A phenylalanine, set in a loop between a strand and a helix, lies at the heart of this site on Protein DDI1 homolog 2. The binder is a 63-residue minibinder. All structures and binding effects here are computed, not measured.

Target sequence: MGHHHHHHHHHHSSGHIEGRHMLLTVYCVRRDLSEVTFSLQVDADFELHNFRALCELESGIPAAESQIVYAERPLTDNHRSLASYGLKDGDVVILRQ

Starting binder: MSDERREFLRDLAGGYTQMARNGSRGIKLSNYSFTDEEKEFMVEVAEKHRPRYAEELREALAQ

Structure prediction before any mutation:
Amino acid sequence: MGHHHHHHHHHHSSGHIEGRHMLLTVYCVRRDLSEVTFSLQVDADFELHNFRALCELESGIPAAESQIVYAERPLTDNHRSLASYGLKDGDVVILRQ
Amino acid sequence: MSDERREFLRDLAGGYTQMARNGSRGIKLSNYSFTDEEKEFMVEVAEKHRPRYAEELREALAQ
Repeated sequence: MGHHHHHHHHHHSSGHIEGRHMLLTVYCVRRDLSEVTFSLQVDADFELHNFRALCELESGIPAAESQIVYAERPLTDNHRSLASYGLKDGDVVILRQ
Repeated sequence: MSDERREFLRDLAGGYTQMARNGSRGIKLSNYSFTDEEKEFMVEVAEKHRPRYAEELREALAQ
């Protein structure tokens, strides 16, 4: 069973997000070493290349030149889903150029 | 349009329509610049892979 509709109220704080939505915090370091943080609400089965495109839209860092790091490991296979790398709702990734 | 730009647009169209299928929001495409050619390319990608959401993408790009 394990599904939630967004009509459930207050106290959604666990990993009981329907397996399709995650709010990720992106800690972004640009080429000039400036740092910004933004959030993206994405789908857990996003493939990495789609996520890079969203990150480019928000950061200006070209997807072809960006490195995404999660748990101190670079994510490198553009055709793996974010969930397959272990990302979950509430996680932080580093986006750098 | 360069190959690199085309790949970005394909990835963006795929990502946006996947978000739309799942009811996710948070990205306003109207905040970003796309040429008419680029918008049409993205809609064509969406029509091929997630046709139910291609019109939603078209509307988002037209705002």

Each candidate is built on the template, meaning the best design so far, and compared with it. Changes always refer to binder residues.

## Candidate 1: Q18A/M19Q

In the binder's first helix, Q18 lies against target D43 and F46 and hydrogen-bonds to D45, while M19 touches target F46 and L54. The pair is predicted to bind worse. The binder docks differently, with A18 against target Y27. Disturbing both contacts with F46 may be responsible, though the two effects cannot be separated.

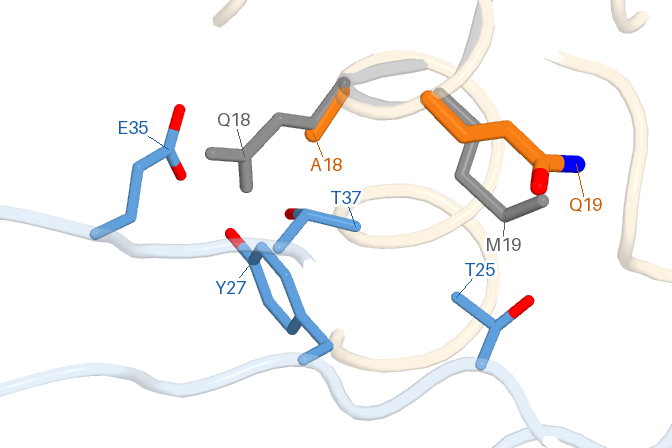
Q18A/M19Q with the old binder laid onto the new pose, showing old side chains in gray, new ones in orange, and target T25, Y27, E35 and T37 in blue. Only one of the repeated predictions is pictured each time, with dashes for its possible hydrogen bonds; the text counts only contacts that most of the models share.

## Candidate 2: R21A

Binder R21, late in the first helix, forms a salt bridge with target D43. With alanine, predicted binding is far worse, and no reliable docking emerges. The charge pair probably helps position this end of the helix.

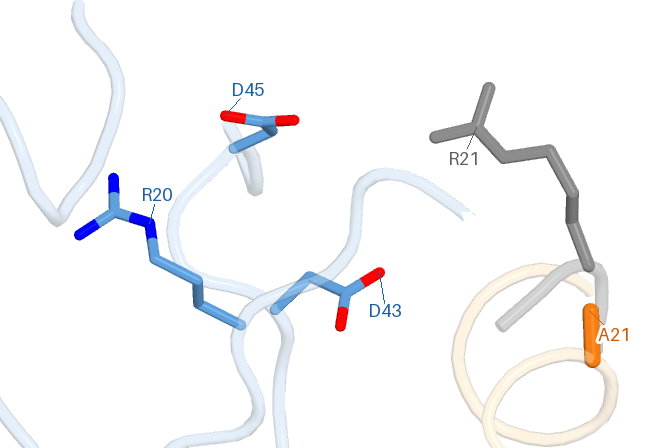
R21A with target R20, D43 and D45.

## Candidate 3: E4F/L29A

E4, early in the first helix, rests on target A64, and loop residue L29 grazes target L57. This candidate is predicted to bind far worse. Its placement is uncertain, and the modest original contacts do not reveal which change is responsible.

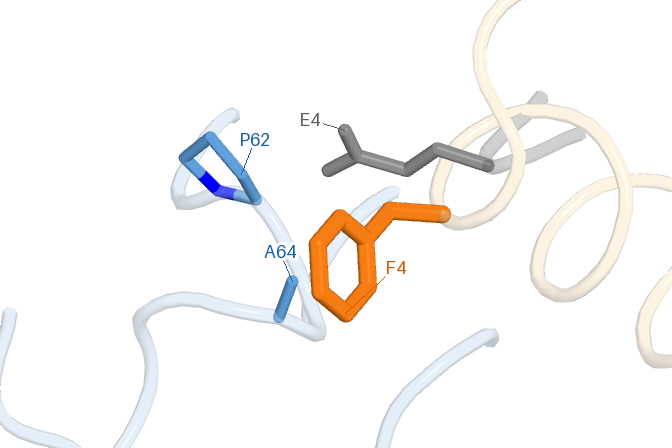
E4F with target P62 and A64.

## Candidate 4: S24L

S24, in the loop after the first helix, only brushes target H21 and Q41. Leucine is predicted to bind better. It settles against target Q41 and V42, probably covering strand surface that serine is too small to reach. S24L joins the template.

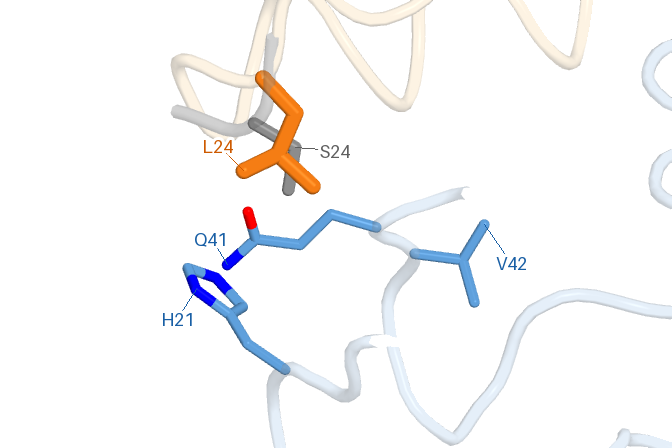
S24L with target H21, Q41 and V42.

## Candidate 5: G15A

G15 sits within the first helix, just within reach of target F46 and N50. The alanine version is predicted to bind better and becomes the template. Its methyl group meets target F46 and L54, likely filling a gap while steadying the helix. The gain comes despite lost contacts between Q18 and target D45, M19 and target L54, and L24 and target V42.

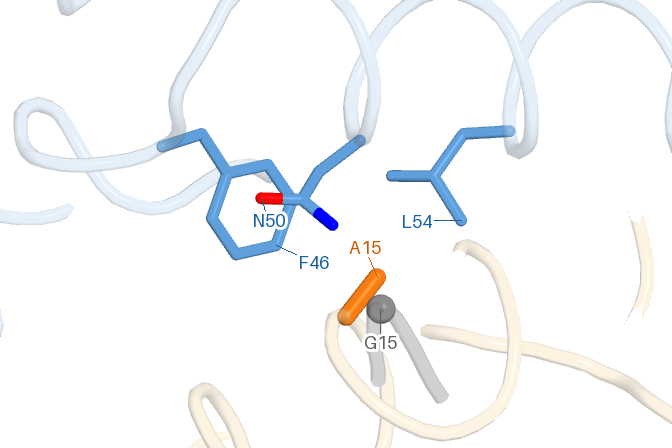
G15A with target F46, N50 and L54.

## Candidate 6: M19N

M19 now leans on target F46. With asparagine, predicted binding is about the same, so the template keeps methionine. N19 retains that contact and hydrogen-bonds to the backbone of target Q41 and D43, while L24 regains target V42. The new bonds may just offset the cost of stripping water from an amide.

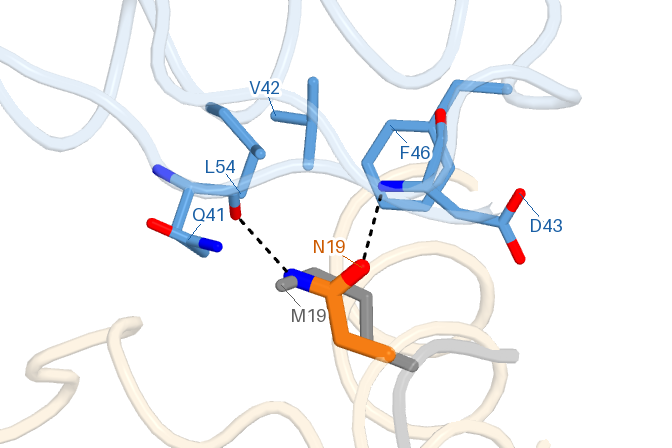
M19N with target Q41, V42, D43, F46 and L54.

## Candidate 7: N22E

N22, at the end of the first helix, hydrogen-bonds to target D43. Glutamate is predicted to bind better and is carried forward. E22 makes a backbone hydrogen bond with target H21 and lies against D43, while M19 and L24 recover target L54 and V42, respectively. Neighboring negative charges normally repel, so the benefit may come from better overall seating.

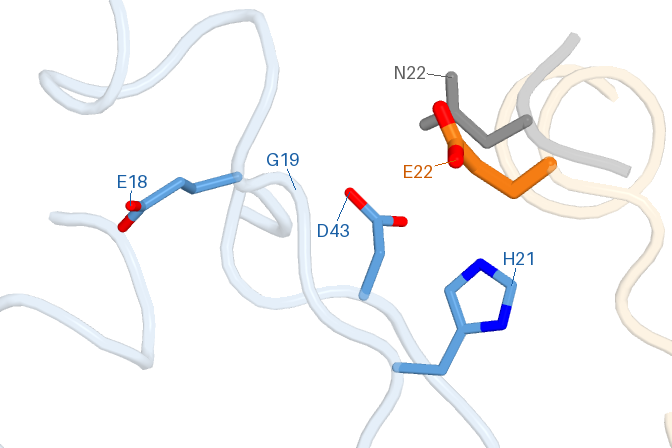
N22E with target E18, G19, H21 and D43.

## Candidate 8: L12R

L12, in the first helix, contacts L57 on the target's helix. Arginine makes predicted binding far worse, leaving no dependable model of the complex. A long, charged side chain is probably a poor substitute in this leucine-to-leucine contact.

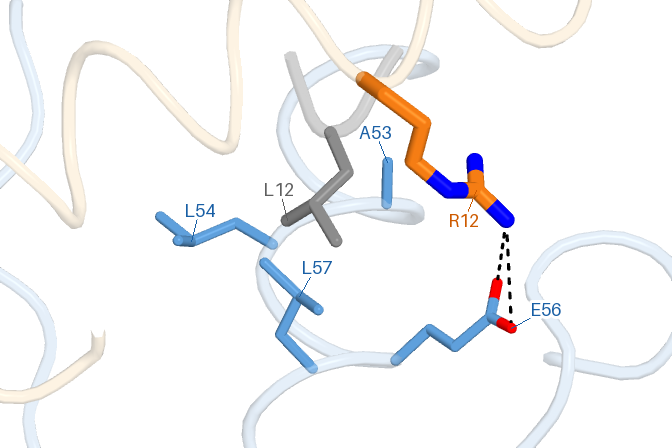
L12R with target A53, L54, E56 and L57.

## Candidate 9: M19Q

In the current template, M19 touches both target F46 and L54. Glutamine alone is predicted to bind far worse. The binder adopts another pose, in which Q19 merely skims target T25. Lost nonpolar contact may contribute, but polarity cannot be the whole explanation, since asparagine is tolerated in candidate 6.

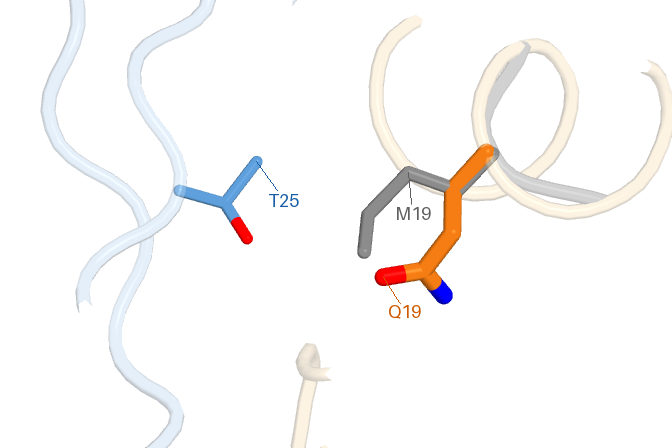
M19Q with target T25, the old binder laid onto the new pose.

## Candidate 10: Q18L/Y32M

Q18 hydrogen-bonds to target D43 and touches F46, while loop residue Y32 hydrogen-bonds to target E56 and touches L57. Together the replacements are predicted to bind far worse. L18 still meets target F46, and M32 still meets target L57, now joined by binder N31. Both hydrogen bonds disappear, however, and either loss could matter.

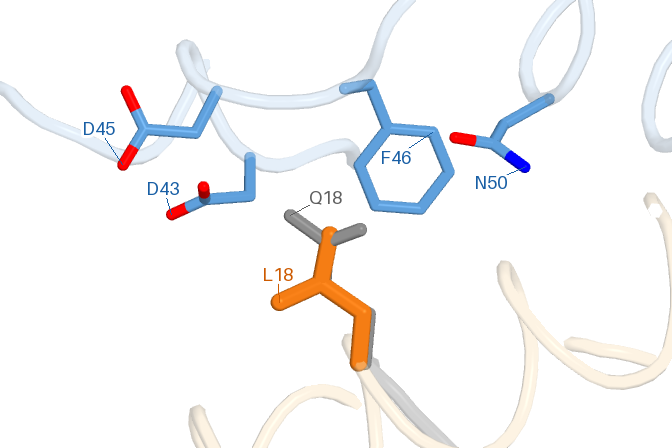
Q18L with target D43, D45, F46 and N50.

## Candidate 11: D11T

D11, in the first helix, rests against and hydrogen-bonds to target H49, with a backbone hydrogen bond to target N50 as well. Predicted binding is far worse with threonine. T11 touches target H49, N50 and A53 but makes neither bond, and E4 leaves target A64. Simple contact apparently cannot replace aspartate's polar interactions.

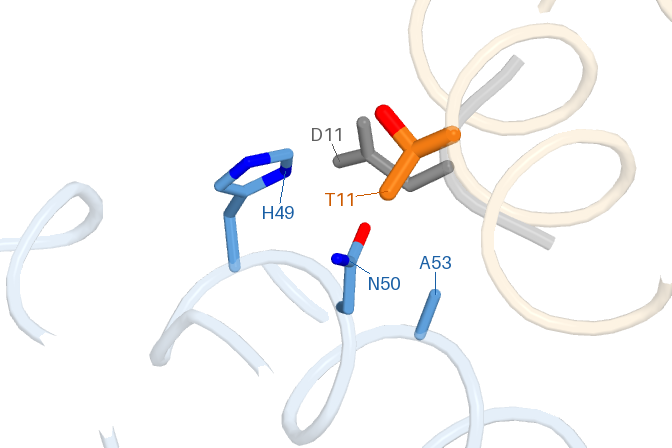
D11T with target H49, N50 and A53.

## Candidate 12: M19Q/E56V

M19 contacts target F46 and L54, whereas the binder's own E56, in its third helix, has no lasting contact with the target. The combination is predicted to bind better, and both changes enter the template.

Q19 stays on target F46 and hydrogen-bonds to the backbone of target Q41. Binder R25 also engages Q41, including through a backbone hydrogen bond, and I27 reaches target E58. The only difference from candidate 9 is E56V, so it accounts for the reversal when Q19 is present. V56 remains away from the interface, and the contacts do not explain how it acts. An effect on the binder's shape or charge is possible.

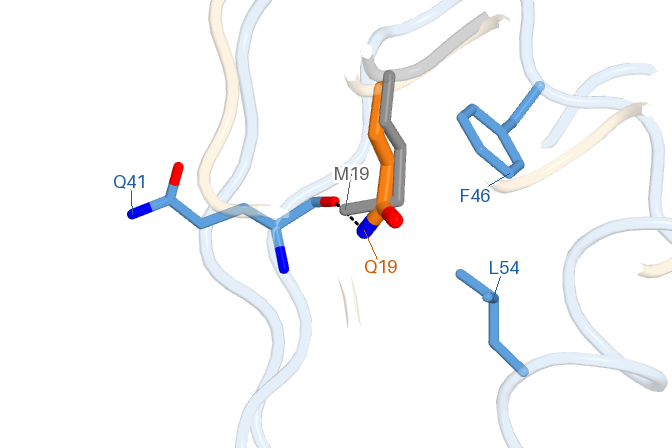
M19Q with target Q41, F46 and L54.

## Candidate 13: E22S

E22 has its backbone hydrogen bond with target H21 and sits close to the like-charged target D43. Serine is predicted to bind far worse, even though it keeps that bond and adds one to D43. Elsewhere, R25 loses target Q41 and A15 loses target N50, suggesting that a locally attractive bond comes at the expense of the wider fit.

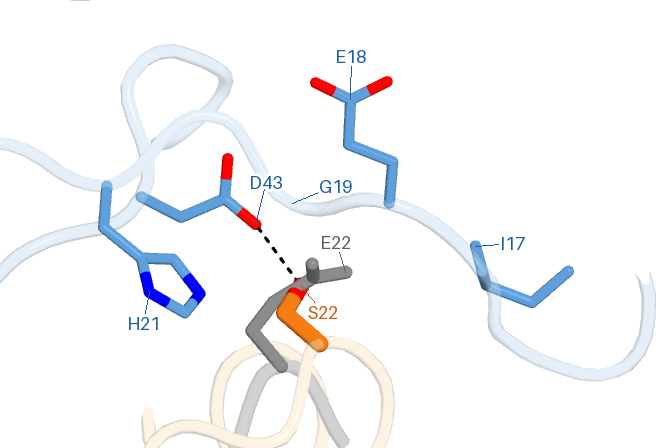
E22S with target I17, E18, G19, H21 and D43.

## Candidate 14: Q18Y

Q18 hydrogen-bonds to target D43 while lying against F46. For tyrosine, the prediction is far worse binding, with no well-defined placement. The rigid ring may be too bulky here and unable to reproduce the amide's bonding geometry.

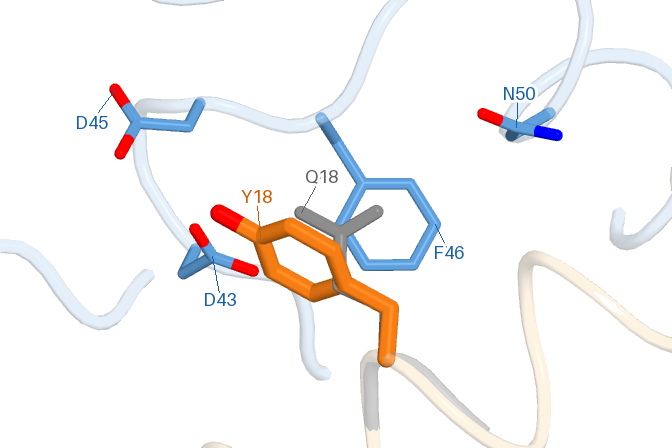
Q18Y laid onto the earlier design's pose, with target D43, D45, F46 and N50.

## Candidate 15: L24V

L24 now spans target H21, Q41, V42 and D43. The valine candidate is predicted to bind far worse. V24 no longer reaches D43, both Q19 and R25 lose their hydrogen bonds to target Q41, and A15 loses target N50. Leucine's length seems to matter beyond its hydrophobicity.

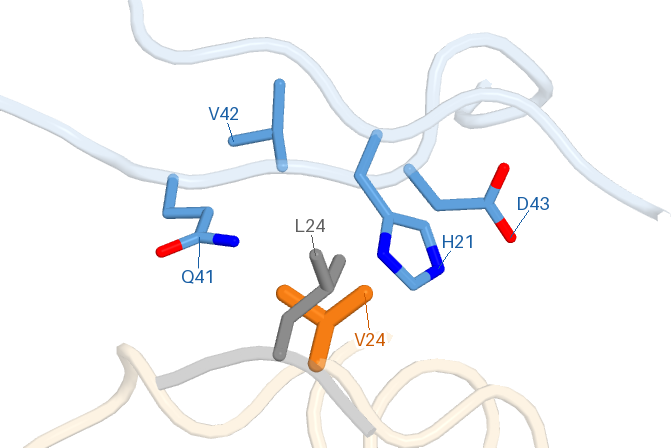
L24V with target H21, Q41, V42 and D43.

## Candidate 16: D11Y/F34R

D11 bonds with target H49 and N50, and loop residue F34 lightly touches target L57. This pair is predicted to bind far worse and cannot be placed with confidence. Losing aspartate is a plausible cause given candidate 11, but F34R could also disturb the binder's fold.

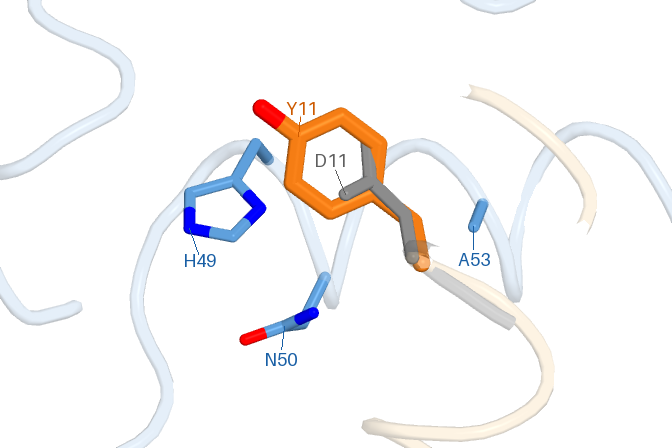
D11Y laid onto the earlier design's pose, with target H49, N50 and A53.

## Candidate 17: I27F

Loop residue I27 nestles against target L54, L57 and E58. Phenylalanine gives far worse predicted binding. F27 keeps the leucines but loses E58, while R25 parts from target Q41 and A15 from target N50. The larger ring probably displaces the loop.

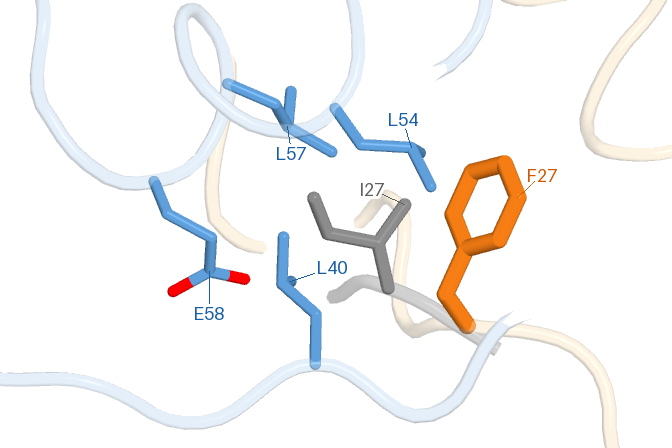
I27F with target L40, L54, L57 and E58.

## Candidate 18: E22L

E22 lies between target H21 and D43. With leucine there, the design is predicted to bind far worse. L22 still touches D43, but the bond to H21 is gone, as are Q18's bond to D43 and A15's contact with target F46. As with serine, removing the apparent charge conflict seems to unsettle neighboring interactions.

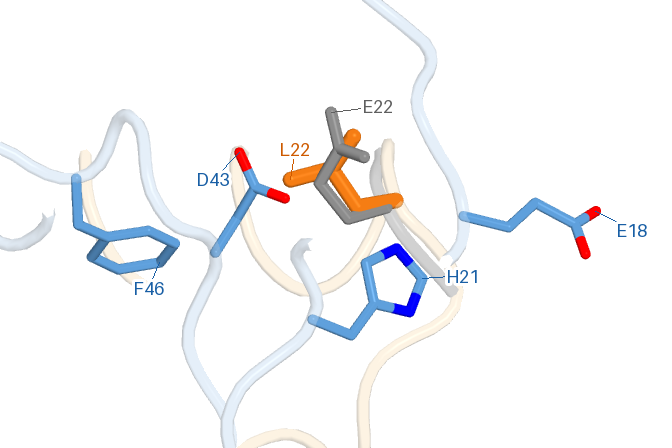
E22L with target E18, H21, D43 and F46.

## Candidate 19: L24Q

L24 covers target H21 and the strand from Q41 to D43. Glutamine is predicted to bind far worse. The binder moves to a different pose, where Q24 has no consistent partner. Taken with serine and valine, this suggests that the position needs both reach and nonpolar character.

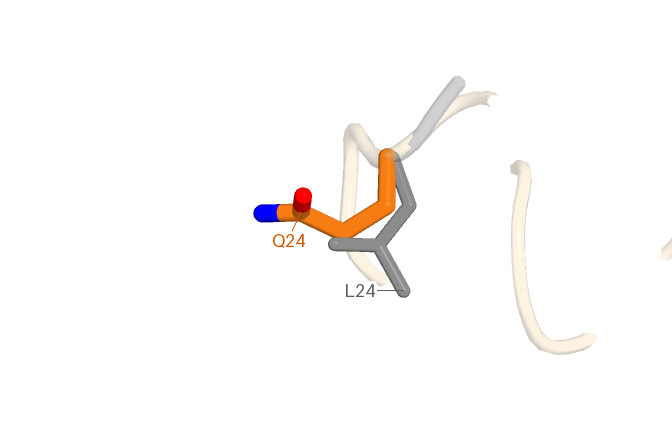
L24Q with the old binder laid onto the new pose and no target residue close enough to draw.

## What the predictions favor

The best design is candidate 12, carrying G15A/M19Q/N22E/S24L/E56V. It is predicted to bind far better than the starting binder, and its interface is modelled with confidence.

Final binder: MSDERREFLRDLAGAYTQQAREGLRGIKLSNYSFTDEEKEFMVEVAEKHRPRYAEVLREALAQ

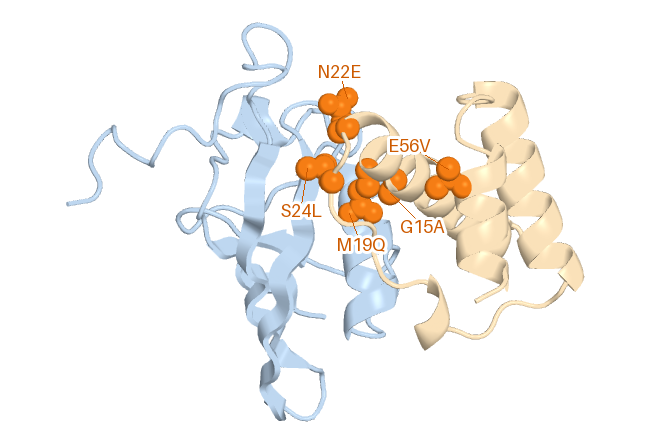
The whole final complex, with the target pale blue, the binder pale orange and side chains that differ from the start as orange spheres.

The predictions favor a helix and loop that cover target F46, L54 and L57 with closely sized nonpolar groups. On the binder, that means alanine rather than glycine at 15, leucine rather than arginine at 12, and isoleucine rather than phenylalanine at 27. Binder F8 adds contact with target A53 and E56, and Y32 with target L57, though neither is tested alone. Along the target strand, leucine at binder position 24 outperforms shorter and polar alternatives.

Around this patch, the models favor specific polar partners: binder D11 for target H49 and N50, Q18 for target D43, and R25 for target Q41. Glutamate is preferred at 22 despite the nearby D43, although its partner, target H21, appears to belong to an expression tag, so that contact may not carry over to the native protein. Binder Q19 bonds to the backbone of target Q41, but is favored only alongside the binder's V56. Binder R21 matters in the starting design, even though its salt bridge is absent from the final interface.

The predictions argue against aromatic bulk at 18 or 27, against trading the hydrogen bonds at 11 for simple contact, and against removing an apparent charge conflict without checking the surrounding fit.